# A minibinder at the loop-rich surface of NrdI

The binder covered a surface of NrdI from Lactobacillales built mainly from loops, with adjoining helix and strand residues, where aromatic side chains lay among polar and charged ones. The 65-residue binder met it with an N-terminal loop, two helices and the loop connecting them. Every structure here was computed, and every gain, loss or unchanged result was an estimate rather than a measurement.

Target sequence: MKIVYFTVTGQTKRFIKKLGSNYEYFEIDAANPFFEVNDPFVLITPTYDKQITEPINDFLEYQNNSHYLKGIVGTGNRNFAELFIFTAKNLSYEYHVPLIYAFEFNGTPTDVSNFKKAVKELESKGH

Starting binder sequence: QALFSKDSSDEGIAKYKERLIRYMREHPGDAPTREEIRLELILLFGLAGQPARIQRIVDEVFAAQ

Each variant was made from the current lead, initially the starting binder, and compared with it. All mutations were in the binder.

## The binder's loops and neighbouring helical positions

F4R left predicted affinity about the same. In the N-terminal loop, F4 had rested against target T47, Y48, F80 and F86, with a backbone hydrogen bond to D49. Arginine made no lasting contact, and binder L3 also lost its backbone bond to D49, while binder E40 gained a hydrogen bond to target Y48. The contacts did not explain why so much could be lost at no apparent cost. The mutation was not kept.

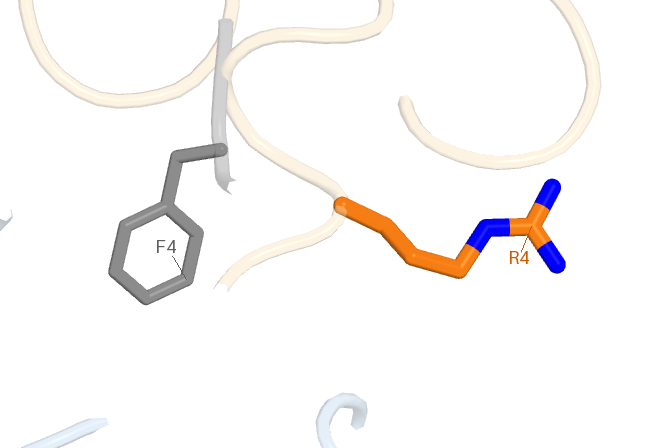
F4R, with the old binder laid onto the new pose, the old side chain gray and the new one orange; target residues, blue in close-ups, are too distant to be drawn here. Only one of the repeated predictions is pictured each time, with dashes for its possible hydrogen bonds; only those that persist from model to model count as bonds in the text.

Predicted affinity decreased with E36H, in helix 2. The glutamate had lain against target Q11 and R14 and formed a salt bridge with R14. The variant could not be positioned reliably, but a mostly uncharged histidine would probably be a poorer partner for that arginine.

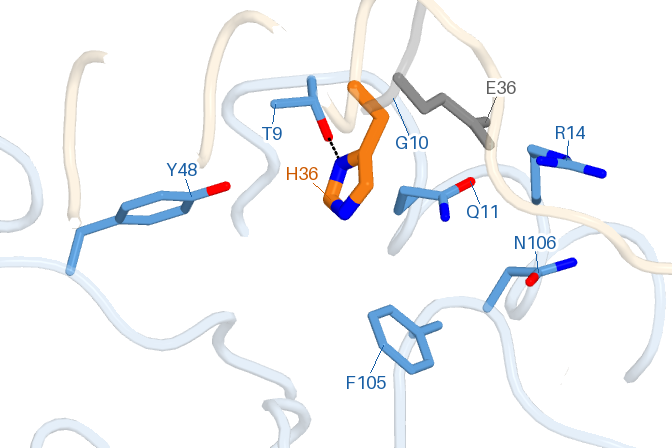
E36H with target T9, Q11, R14 and N106.

Y23N, in helix 1, brought a large predicted loss. The tyrosine had contacted target E104, F105 and T108 and hydrogen-bonded to the E104 backbone. No trustworthy pose emerged with asparagine, which can form hydrogen bonds but presumably lacked the reach and broad surface of the ring.

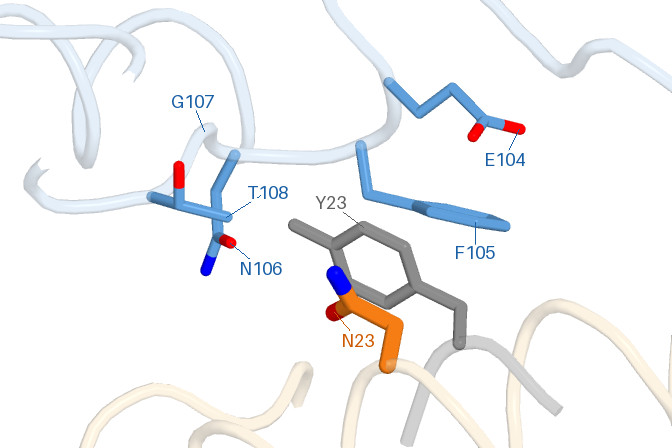
Y23N beside target E104 through T108.

The D30Y variant was predicted to bind far more weakly. From the connecting loop, D30 had formed a salt bridge with target K18, contacted T108 and bonded through its backbone to N106. The variant's placement was uncertain, so either the lost charge or the added bulk could have been responsible.

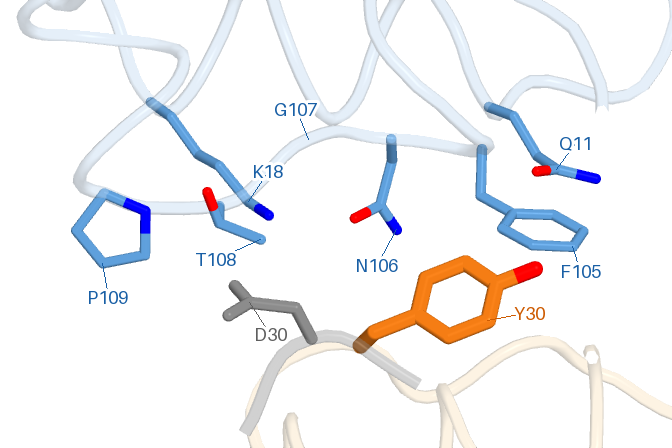
D30Y with target K18, N106, T108 and P109.

D30K was also far inferior by the score. It gave no dependable model of the complex. Lysine replaced the acidic partner of target K18 with a like charge, which may have added repulsion, although the similar result with neutral tyrosine suggested that losing the aspartate was itself costly.

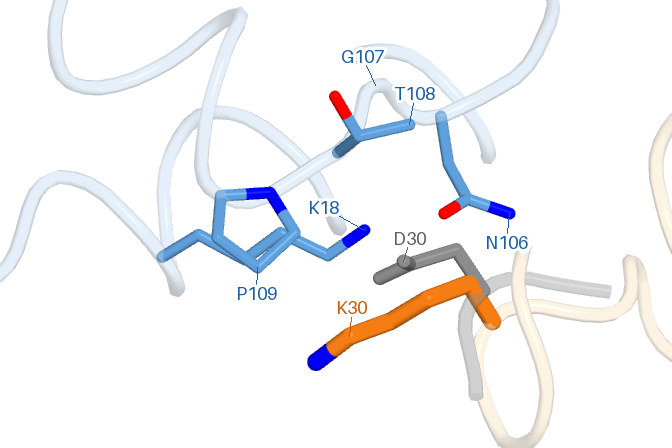
D30K with target K18 and N106 through P109.

## Helix 2 and the loop leading into it

L44I, in helix 2, made no appreciable difference to predicted affinity. Leucine had touched target Y48 and F80, whereas isoleucine reached only Y48. Elsewhere, binder L3, F4 and Y16 gained contacts with target F86, L83 and F80, respectively. The hydrophobic patch seemed able to adjust to the different branching, and the starting binder remained the current lead.

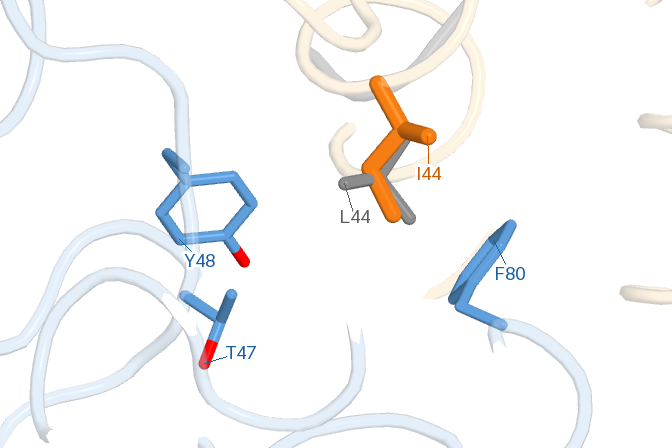
L44I near target T47, Y48 and F80.

With P32Q, predicted affinity decreased sharply. The proline, in the connecting loop, had sat against target F105, and the variant's contacts could not be assigned with confidence. A flexible, polar glutamine may have sacrificed both that nonpolar contact and the backbone restraint that proline provides.

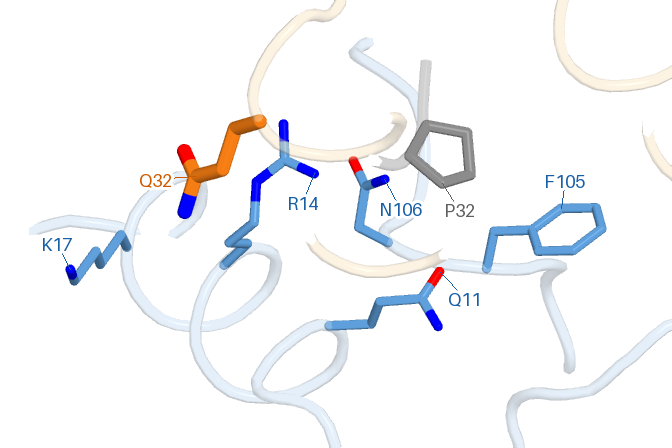
P32Q laid onto the earlier design's pose, with target Q11, R14, F105 and N106.

E36L produced a large predicted loss. Leucine could offer hydrocarbon surface to target Q11 and R14, but it could not replace the glutamate's salt bridge to R14. The binding mode was unresolved, as with histidine, so a need for the acidic group remained an inference.

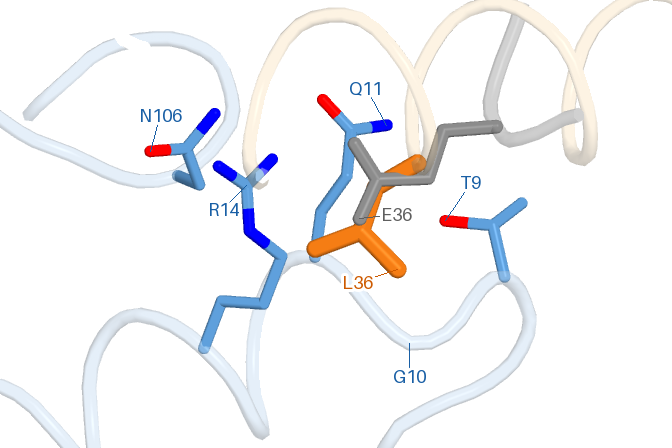
E36L laid onto the earlier design's pose, with target T9, Q11, R14 and N106.

L43A produced a large predicted gain and became the current lead. This helix 2 leucine had contacted target V8, Y48 and I52, and alanine retained only Y48. New hydrogen bonds appeared elsewhere, from binder E18 to target N79 and from binder E40 to target Y48. The leucine may have crowded this site, with the smaller side chain letting the binder settle more favorably.

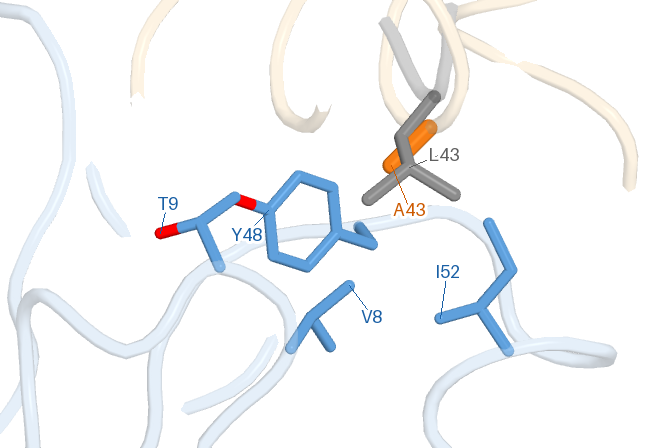
L43A with target V8, T9, Y48 and I52.

## Polar helix positions and the N terminus

Predicted affinity was essentially unchanged by E18Q, in helix 1. The glutamate's hydrogen bond to target N79 gave way to a glancing contact, which suggested that this bond was not the main source of the gain from L43A. The current lead kept E18.

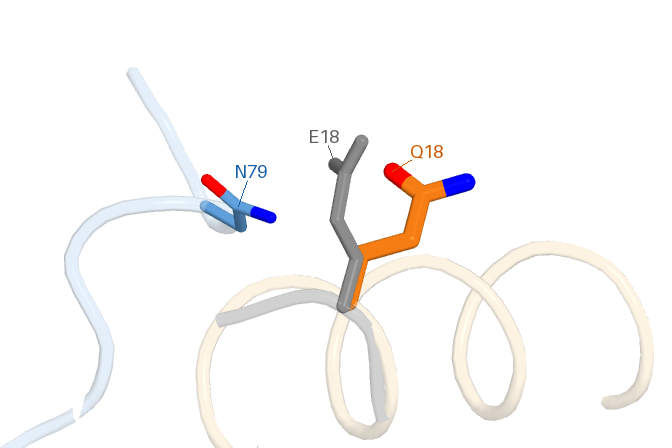
E18Q beside target N79.

E40D, in helix 2, was level with the current lead by the score. Glutamate had hydrogen-bonded to target Q11 and Y48. The shorter aspartate kept the Y48 bond, lost the Q11 bond and touched T9, while binder L3 gained contact with target L83. The bond to Q11 appeared dispensable.

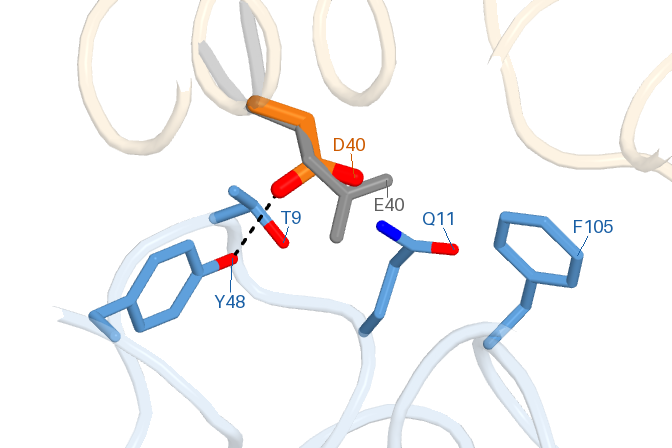
E40D with target T9, Q11, Y48 and F105.

The E40Q variant was predicted to bind about as tightly as the current lead. Glutamine preserved the hydrogen bonds to target Q11 and Y48 and lay against T9 and Y48. These partners are uncharged, which plausibly explained why an amide served as well as a carboxylate. Neither mutation at position 40 was carried forward.

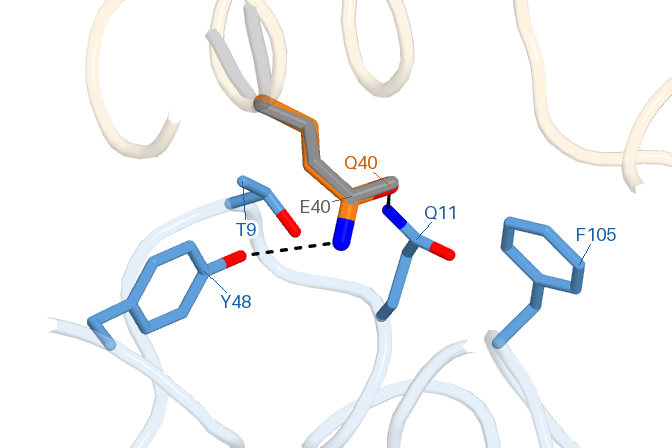
E40Q with target T9, Q11, Y48 and F105.

A2S increased predicted affinity and was retained, making L43A+A2S the current lead. At this N-terminal loop position, alanine and serine alike only grazed target D49. A hydroxyl might suit an exposed site near an aspartate, but no new hydrogen bond appeared, and the contacts left the gain unexplained.

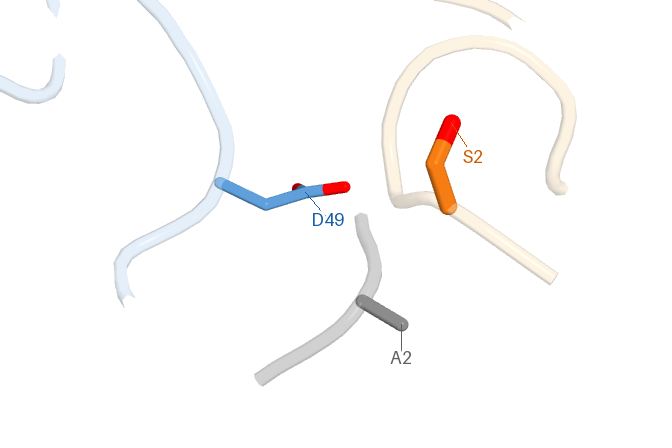
A2S near target D49, with the old binder laid onto the new pose.

## The helical faces opposite target Y48, N79 and R14

A43F decreased predicted affinity by a wide margin. Alanine had touched only target Y48, while phenylalanine also reached V8. Along binder helix 1, K15 and E18 lost their hydrogen bonds to target N79, Y16 lost contact with target F80, and R19 came close to the like charge of target R78. A bond from binder Y23 to the target E104 backbone and a contact from binder L44 to F80 returned without offsetting the loss. As with leucine, bulk at position 43 seemed to disturb the fit of the other helix.

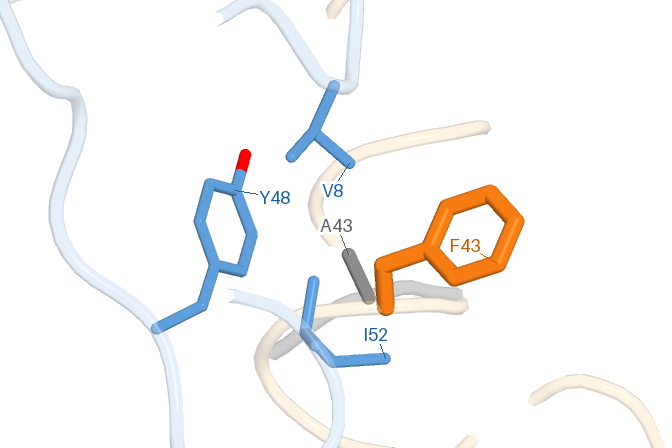
A43F with target V8, Y48 and I52.

E40D, now made on L43A+A2S, again gave neither a predicted gain nor a loss. Aspartate kept the contact with target T9 and the hydrogen bond to Y48 but gave up the bond to Q11, while binder Y23 gained a bond to the target E104 backbone. Position 40 thus tolerated shortening in both backgrounds, and the current lead was unchanged.

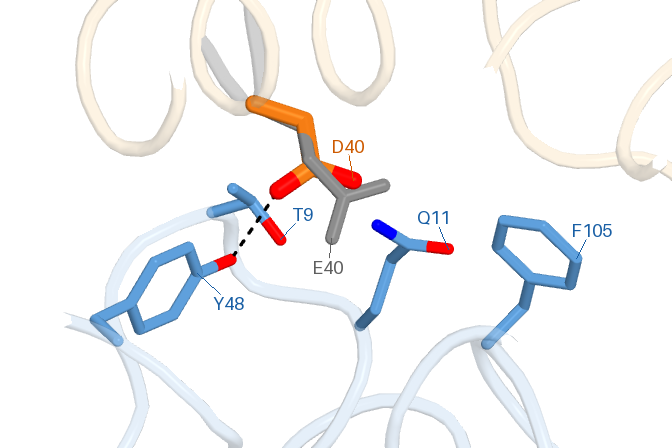
E40D among target T9, Q11, Y48 and F105.

K15S, in helix 1, was inferior by the score. Serine preserved the backbone hydrogen bond to target N79 and added a side-chain bond to that residue's backbone. Binder Y23 and L44 gained contacts with target E104 and F80, respectively, while binder F4 lost target T47. These changes did not readily account for the result; serine's lower helix propensity was one possible cause.

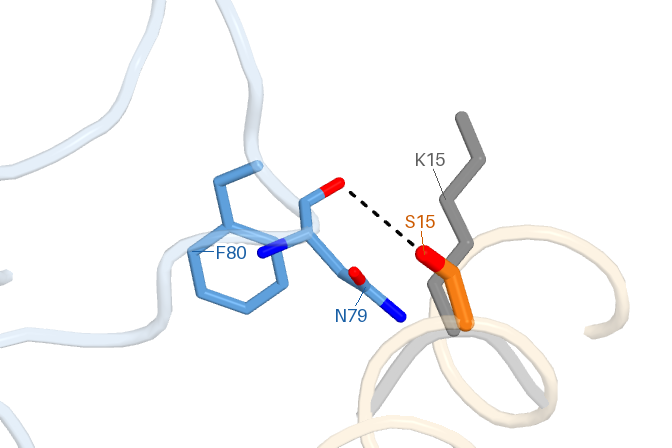
K15S beside target N79 and F80.

R19T, also in helix 1, led to a predicted loss. Arginine had contacted target N77 and N79 and formed a salt bridge with E104. Threonine kept N77 and N79 and added F105, but could not form the bridge. Binder R22 paired with E104 instead, while binder F4 lost target T47 and Y48, and binder K15 lost its bond to N79. A bridge from a different position apparently did not support the same fit.

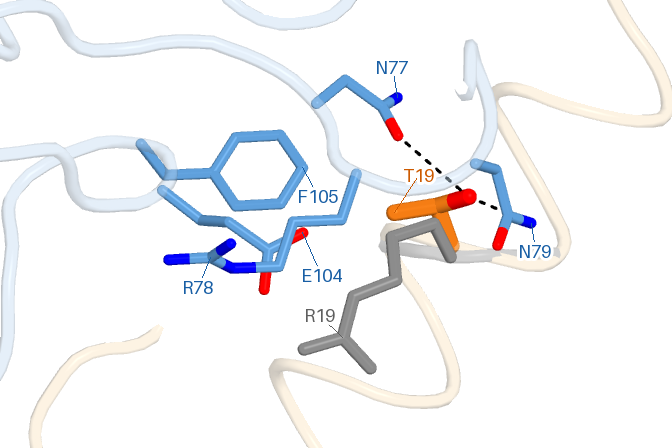
R19T with target N77, R78, N79, E104 and F105.

The R19V variant was likewise predicted to bind more weakly. Valine touched target N79 and F105, without the N77 contact or the E104 salt bridge. Binder F4, Y16 and E18 also lost their contacts with target T47, F80 and N79, respectively. Threonine and valine are both short, uncharged and beta-branched, so reach, charge and helix stability could each have contributed.

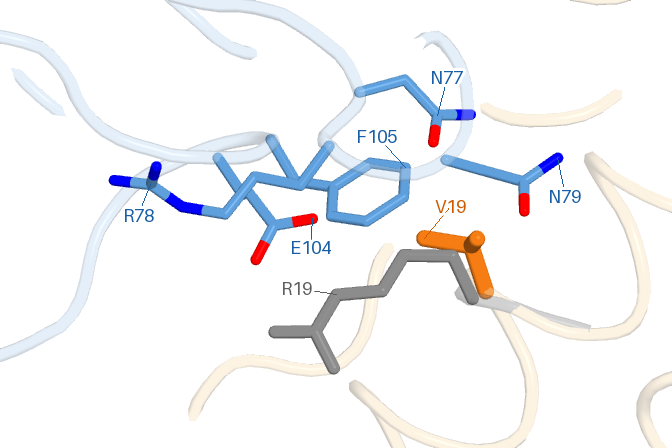
R19V with target N77, R78, N79, E104 and F105.

E36D was far inferior to the current lead by the score. Aspartate retained the contact with target Q11 and the salt bridge to R14, but no longer lay along the R14 side chain. The backbone hydrogen bond of binder A31 also moved from target R14 to N106. Together with the histidine and leucine variants, this suggested that the site needed the length of glutamate as well as its charge.

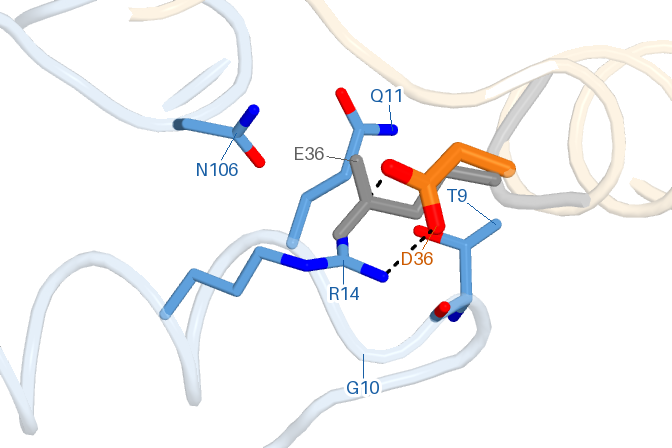
E36D with target T9, Q11, R14 and N106.

## The interface as a whole

The best design was L43A+A2S, which had a confidently modelled interface and was predicted to bind far more tightly than the starting binder.

Final binder sequence: QSLFSKDSSDEGIAKYKERLIRYMREHPGDAPTREEIRLELIALFGLAGQPARIQRIVDEVFAAQ

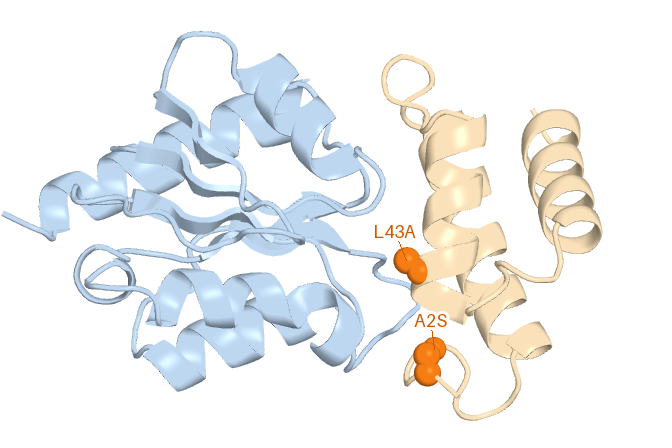
The final complex, with the target pale blue, the binder pale orange and the side chains changed by L43A+A2S as orange spheres.

The predictions favored a binder that matched the target's charged residues: glutamate at binder position 36 for target R14, aspartate at 30 for target K18, and arginine at 19 for target E104. They also favored keeping binder Y23 and P32 against target F105, lysine over serine at position 15, and serine over alanine at position 2. Beside target Y48, they called for a small side chain at binder position 43, where alanine was far superior by the score to both leucine and phenylalanine.

Binder positions 4, 18, 40 and 44 tolerated the replacements tried, with position 40 accepting either an acid or an amide as a hydrogen-bonding partner for target Y48. The predictions argued against bulk at 43, short branched residues at 19, a small polar replacement for the ring at 23, glutamine at 32, removal of the acids at 30 and 36, and even shortening the acid at 36.